Biochemist: What are we starting from?

Structural biologist: A SPOR domain-containing protein from Muribaculaceae, possibly just one domain of it, and a 79-residue helical minibinder. All the structures and outcomes here are model predictions, untested by experiment.

Target: MFAAGALLLLSGCDFFRVLAGRPTGDELGELSAKREAALERLEAERLAQQDDSVRRAGLAEAWVSDSVCVREAMESGRAVFKRISDLKVRPSEVPDCRFCLMMGYFNNRANAERLFARISSDGHSPMLVPFESGATGVALFPSSSAAEILGKIDEVRGKDYFPPDFWIVWNTQKYN

Starting binder: MTAREVIEEYLREIEEFRERYPDDEDIRNLAAIARGAVEAAPDPEEAERRFRLFEVGLESLLAYNRISREPALRYRQYA

Co-folded model of the target and the binder:
Amino acid sequence: MFAAGALLLLSGCDFFRVLAGRPTGDELGELSAKREAALERLEAERLAQQDDSVRRAGLAEAWVSDSVCVREAMESGRAVFKRISDLKVRPSEVPDCRFCLMMGYFNNRANAERLFARISSDGHSPMLVPFESGATGVALFPSSSAAEILGKIDEVRGKDYFPPDFWIVWNTQKYN
Amino acid sequence: MTAREVIEEYLREIEEFRERYPDDEDIRNLAAIARGAVEAAPDPEEAERRFRLFEVGLESLLAYNRISREPALRYRQYA
């Protein structure tokens, strides 16, 4: 609304100068076409802003929904969540997911690779996550919501490699 | 005070926090909700809904930060 008004005001002085003379039909046609093009640009900008507003609203709702779910899970002792911003992970190595299950965190990469291989042999798709400390994490179940990752934990809870002190990575950057 | 004026006051407060903590993703998420509420202001029902969403998000963040300070929530490091 403000942007639409500002665009028309910025054009107004030139518009009035054209009209003060005795313009030809071609000059009036050109002015009309410029006005129509400006209005089309303003409408395209409004539609893009509406689409972006809807997208941002959906991201906000997802973040709040996950925040409530995370709080409830932590209050009940069901799981521990750690925000990725509180972890020292290289930006290029950040998993492209909102949530993942951390199955192990190893100073020695070979030990992380053994766990990775064990989980892989069981038919899962683990990820190696290098930390700035030099440690290597073994992550599983990239998920888009807290409810999803909490449900997936049961697939591995009974396995001999499942750590009793597991935790869930929460990447709060994936909501903006 | 109107709902819009309340939301705009919260936006000013959250933007001050964002300037103080520019790398905090949770503050960014809260600020995005507040901006969306201002943008929704021509529709008072939608603006109020987004304001309530902001309040739930803030309450959840405060609870998360409180819980996360407990020593039992530290992750385990393996050799």

Biochemist: How does the binder sit?

Structural biologist: Its second and third helices lie along a target helix. Binder N29, L30 and I33 gather around target W63, while L53 and V56 cover target V64. Binder Y64 nestles among target V70, M74, F81, R83 and W170, hydrogen-bonding to the backbone of F81 and R83. The binder's tail reaches toward target Y105 and D165.

Biochemist: In the first round, is I33->V likely to make the binder stickier?

Structural biologist: Yes, likely stickier, and it becomes the reference, the design to beat. Valine, one carbon smaller, touches target A60 and W63 just as isoleucine does. Elsewhere, binder N65 gains a hydrogen bond to target R83, and binder R76 loses its salt bridge to target D165. Perhaps less bulk lets the helices settle together.

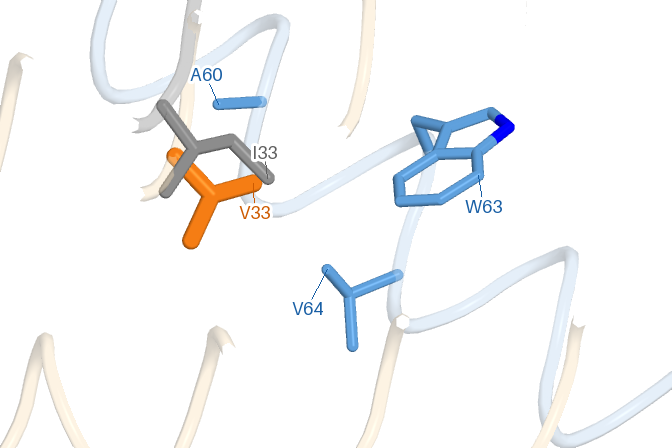
I33->V beside target A60, W63 and V64, with the old side chain gray, the new one orange and target residues blue. These views use one predicted model apiece and draw its polar contacts as dashes; some don't hold up in repeat predictions, and the text doesn't count them.

Biochemist: Is R49->F/L53->A a gain or a loss for binding?

Structural biologist: Seemingly a large loss. In the reference's third helix, R49 pairs with target E61, and L53 rests against E61 and V64. The variant cannot be placed on the target with confidence. It gives up a charge and a hydrophobic contact together, so I can't divide the blame.

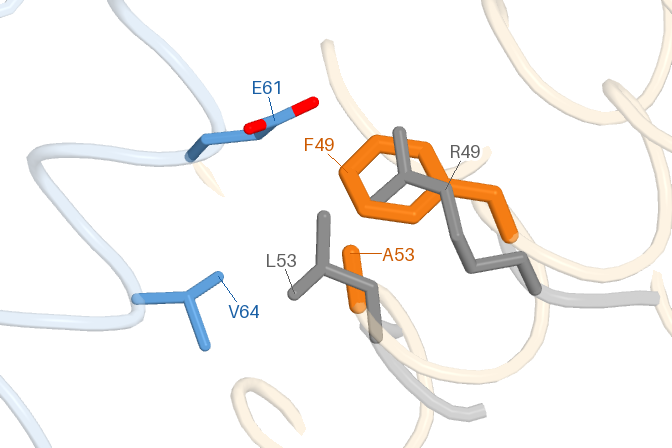
R49->F/L53->A with target E61 and V64, the variant laid onto the earlier design's pose.

Biochemist: Suppose E46->R were present. Would this be a poorer binder?

Structural biologist: Yes, predicted to be poorer. Neither residue at this third-helix position keeps hold of the target, though binder L73 slips off target V80. The contacts don't explain the decline.

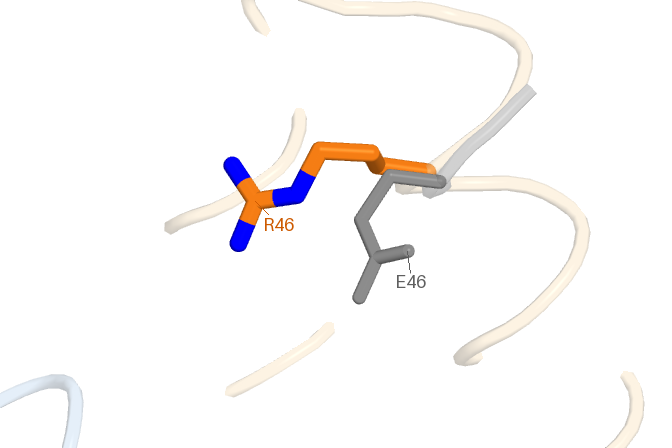
E46->R, with no target residue close enough to draw.

Biochemist: Would you expect N29->R to loosen the binder's hold?

Structural biologist: Yes, I'd expect it to loosen greatly. Asparagine lies against target W63 and hydrogen-bonds to the backbone of T172. Arginine keeps W63 and reaches target Y175 and N176, but drops that backbone bond. The binder shifts, parting its V33 from W63 and its Y64 from target V70. The spot may suit only a short side chain.

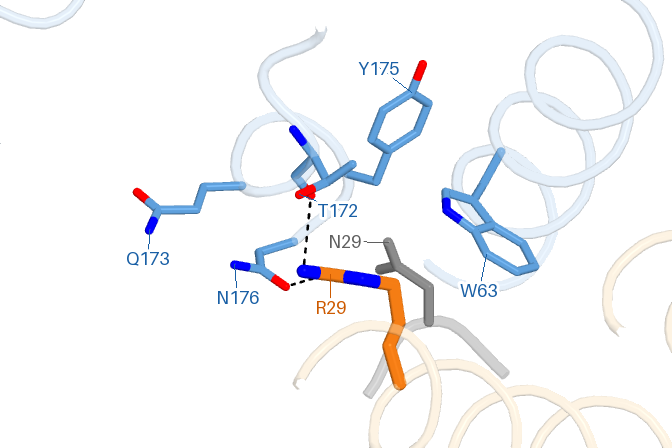
N29->R among target W63, T172, Q173, Y175 and N176.

Biochemist: Should I expect R49->N to boost binding?

Structural biologist: No, expect a decline. Asparagine is short and neutral, the salt bridge to target E61 disappears, and the binder moves. That suggests the arginine's charge and reach are useful here.

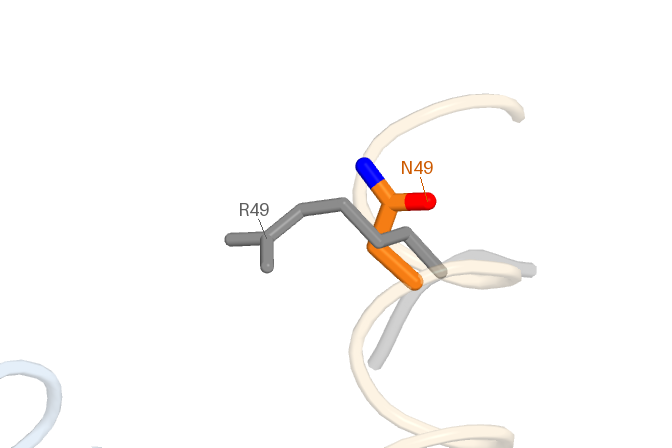
R49->N, with the old binder laid onto the new pose and no target residue near enough to draw.

Biochemist: Assume E25->N/A79->F were introduced. Is binding predicted to drop?

Structural biologist: Yes, predicted to drop sharply. Asparagine keeps the glutamate's contacts with target T172 and Q173. At the binder's tip, alanine grazes target F106, N108 and N111, whereas phenylalanine finds no lasting partner. The pose changes, and binder Y64 trades target V70 and its backbone bond to F81 for R71. Disturbing that tyrosine may be the cost, but either mutation could be responsible.

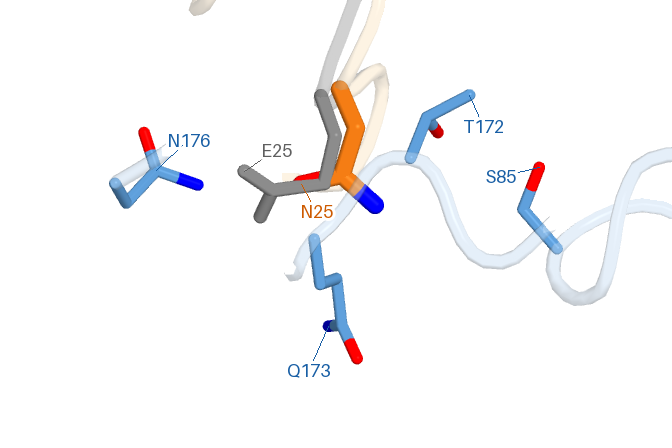
E25->N near target S85, T172, Q173 and N176.

Biochemist: Is A32->E likely to make the binder stickier?

Structural biologist: No, likely unchanged. The second-helix alanine only brushes target A60, while glutamate forms a salt bridge with target R56. However, the binder shifts, its E25 leaving target T172 and its L73 leaving V80, which may cancel any benefit.

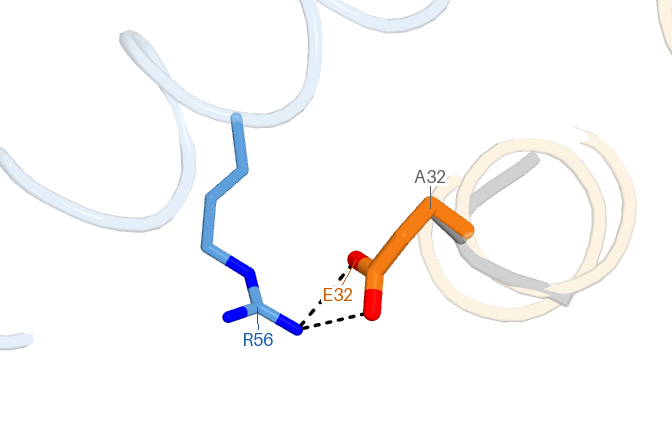
A32->E with target R56.

Biochemist: Is Q77->R a gain or a loss?

Structural biologist: Seemingly neither; a wash. This tail glutamine only skims target Y105, and arginine holds nothing consistently. Binder L73 again leaves target V80, so that contact seems dispensable.

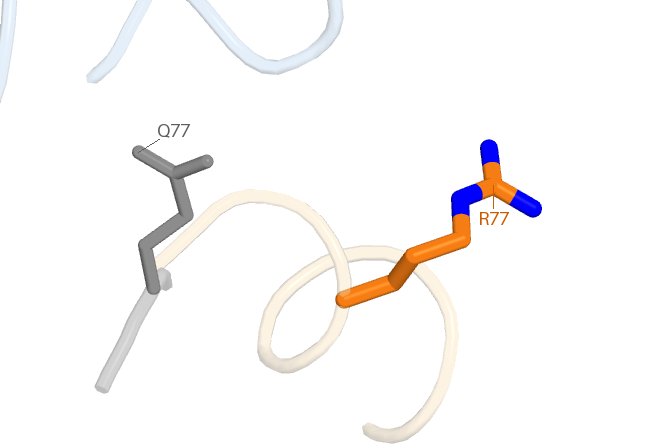
Q77->R, with the old binder laid onto the new pose and no target residue within drawing range.

Biochemist: Suppose R50->Q were present. Would binding be poorer?

Structural biologist: Yes, predicted to be much poorer. Like its neighbor R49, binder R50 forms a salt bridge with target E61, which neutral glutamine scarcely reaches. New hydrogen bonds from binder E25 and N29 to target Q173 and N176 apparently can't compensate. This acidic spot seems to want positive partners.

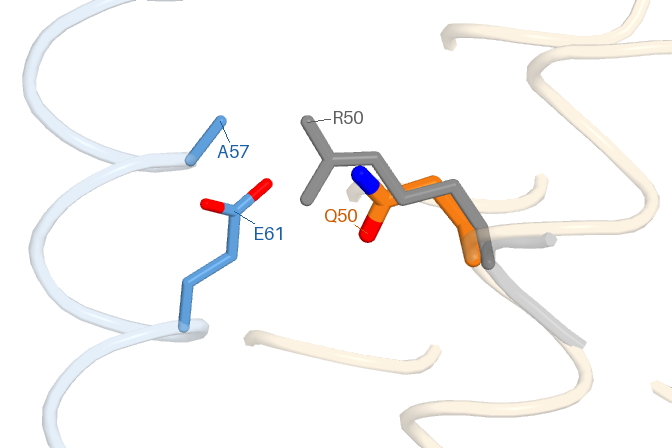
R50->Q beside target A57 and E61.

Biochemist: Would you expect A63->G to loosen the hold?

Structural biologist: No, the modelled hold is about the same. Binder A63 leans on target R71; glycine hardly touches it, and the pose shifts. That methyl group probably contributes little.

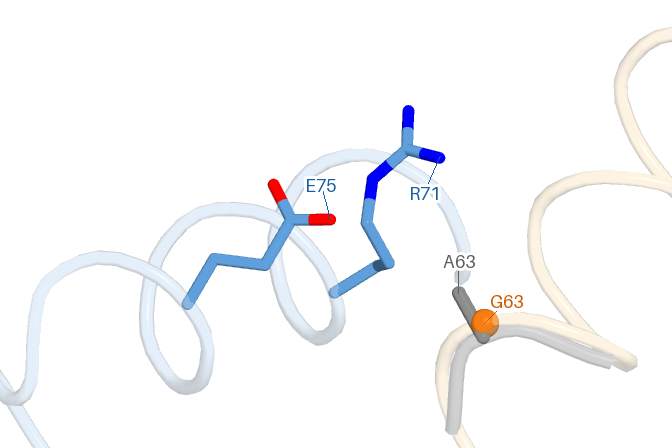
A63->G near target R71 and E75.

Biochemist: Should I expect A32->E/S60->A to boost binding?

Structural biologist: Yes, a large boost is likely, and this becomes the reference, retaining V33. Binder S60 touches target S67, while alanine also reaches V68. E32 has no steady partner this time. The binder reseats: its D24 pairs with target R83, its D26 hydrogen-bonds to S85, and its V33 gains L59, although its E39 loses the salt bridge to R56.

Since A32->E alone changes little, I suspect the alanine, which favors helices and has no hydroxyl to bury against a valine. It isn't tried alone, though, so the pair may cooperate.

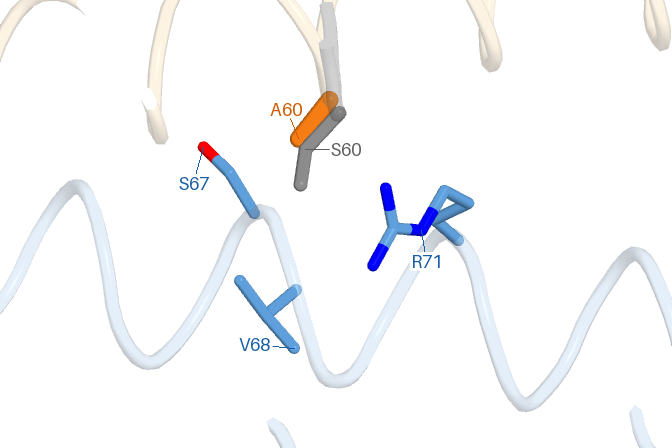
S60->A against target S67, V68 and R71.

Biochemist: Assume L61->Y were introduced. Is binding predicted to drop?

Structural biologist: Yes, predicted to drop. This third-helix leucine sits against target W170. Tyrosine loses that contact and merely grazes target R83. The binder shifts, separating its D26 from target S85 and its V33 from L59. A rigid ring may fit this space badly.

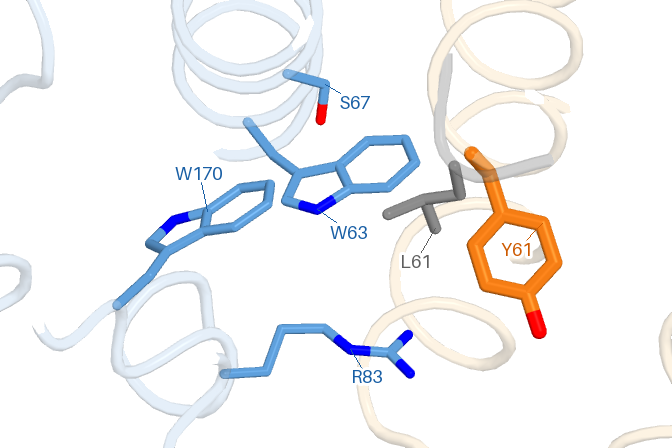
L61->Y among target W63, S67, R83 and W170.

Biochemist: Is P42->F/R74->A likely to make the binder stickier?

Structural biologist: No, likely far less sticky. The loop proline brushes target S53, and phenylalanine brushes F2 instead. In the tail, alanine loses the arginine's faint contact with target V80. The pose shifts, and binder D26 loses its hydrogen bonds to target S85 and T172. Proline may brace the loop, but the two mutations can't be separated.

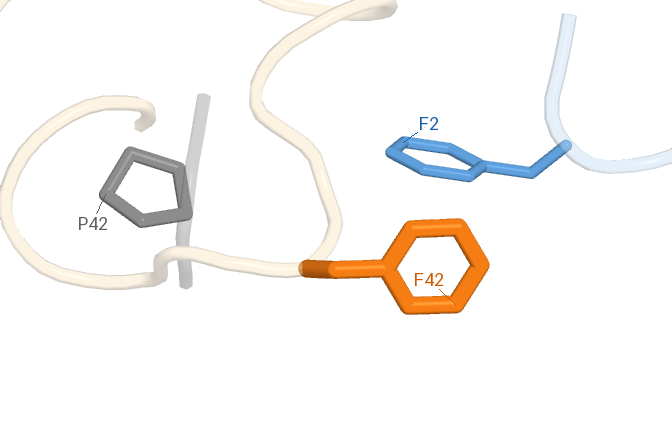
P42->F with target F2, the old binder laid onto the new pose.

Biochemist: Is P42->G/Q77->E a gain or a loss?

Structural biologist: Seemingly a loss. Glycine gives up the light touch on target S53, and position 77 stays unengaged. In the shifted pose, binder D24 and D26 lose their bonds to target R83 and S85, and binder R35 approaches the like-charged target R56. Both losing pairs remove P42, which hints at a role for its rigidity without establishing one.

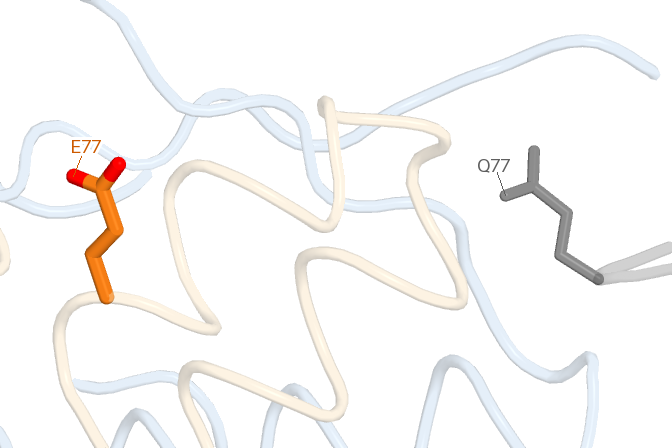
Q77->E, with the old binder laid onto the new pose and no target residue nearby to draw.

Biochemist: Suppose L61->I were present. Would this be a poorer binder?

Structural biologist: Yes, poorer by prediction. Isoleucine touches target W63 instead of W170, and binder D24 loses its salt bridge to target R83. It is leucine's size but branches nearer the backbone, so shape appears to matter.

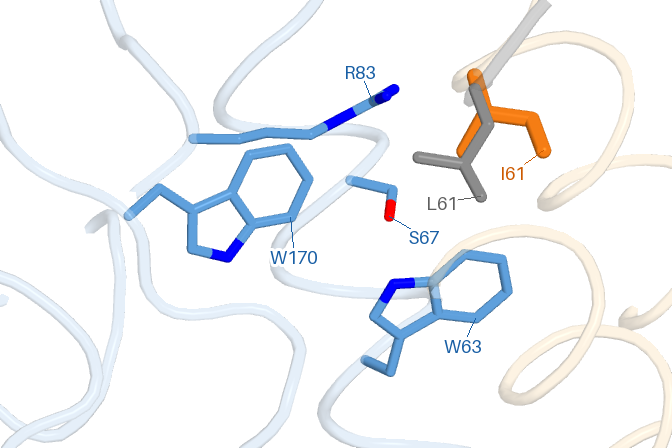
L61->I with target W63, S67, R83 and W170.

Biochemist: Would you expect L61->F to loosen the hold?

Structural biologist: Yes, I'd expect it to loosen a great deal. Phenylalanine abandons target W170 and only skims R83. The binder moves, its V33 leaving target L59 and Y175, and its D26 leaving S85. All the replacements here lose W170, suggesting that hydrophobicity is no substitute for leucine's fit.

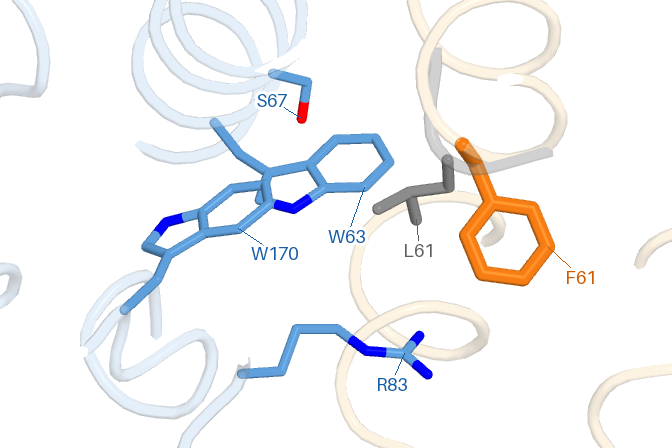
L61->F beside target W63, S67, R83 and W170.

Biochemist: Should I expect E25->D to boost binding?

Structural biologist: No, expect little change. The shorter aspartate keeps the charge but loses the hydrogen bond to target Q173, which therefore seems to matter little.

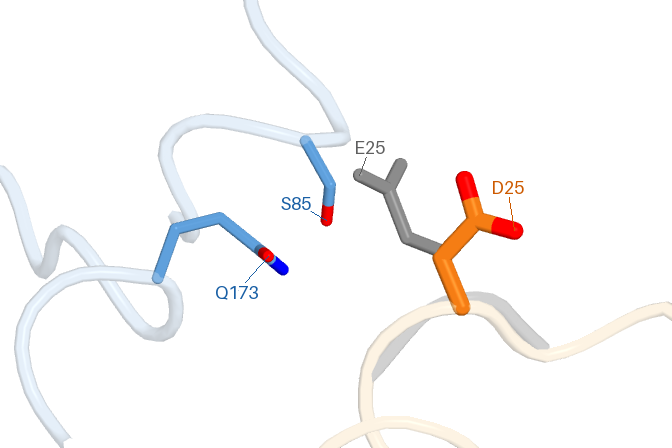
E25->D near target S85 and Q173.

Biochemist: Assume A41->L/I67->Y were introduced. Is binding predicted to drop?

Structural biologist: Yes, predicted to drop steeply. The loop alanine grazes target S53, while leucine finds no partner. Tyrosine meets target M74 and E75, as isoleucine does. Yet the pose shifts, and binder D24, D26 and V33 let go of target R83, S85 and L59, respectively. Added bulk at either position could be displacing the binder.

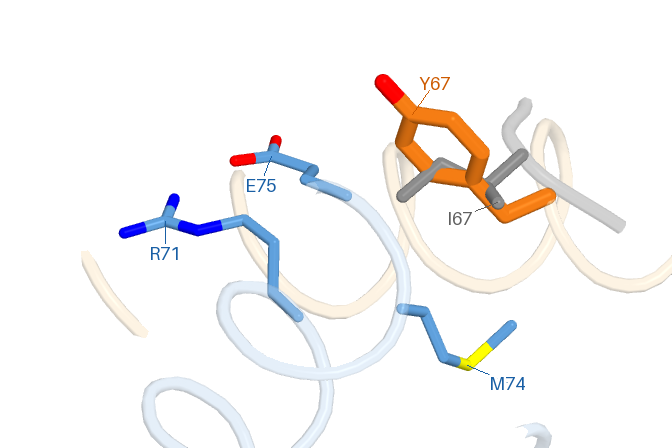
I67->Y against target R71, M74 and E75.

Biochemist: Which design comes out best overall?

Structural biologist: The one carrying A32->E/I33->V/S60->A. It has a confidently modelled interface and is predicted to bind far better than the starting design.

Final binder: MTAREVIEEYLREIEEFRERYPDDEDIRNLAEVARGAVEAAPDPEEAERRFRLFEVGLEALLAYNRISREPALRYRQYA

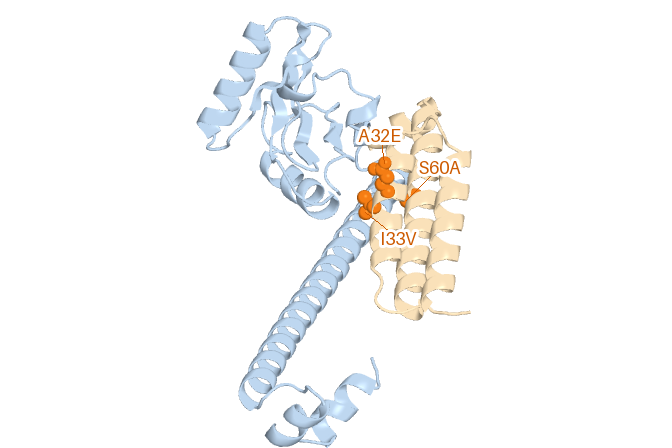
The whole final complex, with the target pale blue, the binder pale orange and side chains that differ from the start as orange spheres.

Biochemist: So what does this target want from a binder?

Structural biologist: The predictions favor compact, nonpolar side chains along the target helix: valine at binder position 33 against target L59, A60 and W63, and probably alanine at 60 against target S67 and V68. They favor leucine at binder 61 against target W170, and a short polar residue at 29 beside target W63. Binder L30, L53, V56, Y64 and I67 complete the modelled core, though none is varied alone.

Around that core, the predictions favor arginines at binder 49 and 50. In the final pose, R49 pairs with target E61, while R50 has moved to target S53 and A57. At the other end, the acidic binder residues D24 and D26 engage target R83, with D26 also bonding to S85 and T172.

The changes to avoid are neutralizing those arginines, putting arginine at 29 or 46, and using aromatics or isoleucine at 61; replacing P42 also looks risky. Binder positions 25, 32, 63 and 77 tolerate the single mutations tried. A new contact at the edge seems to offer little if it unseats the helices.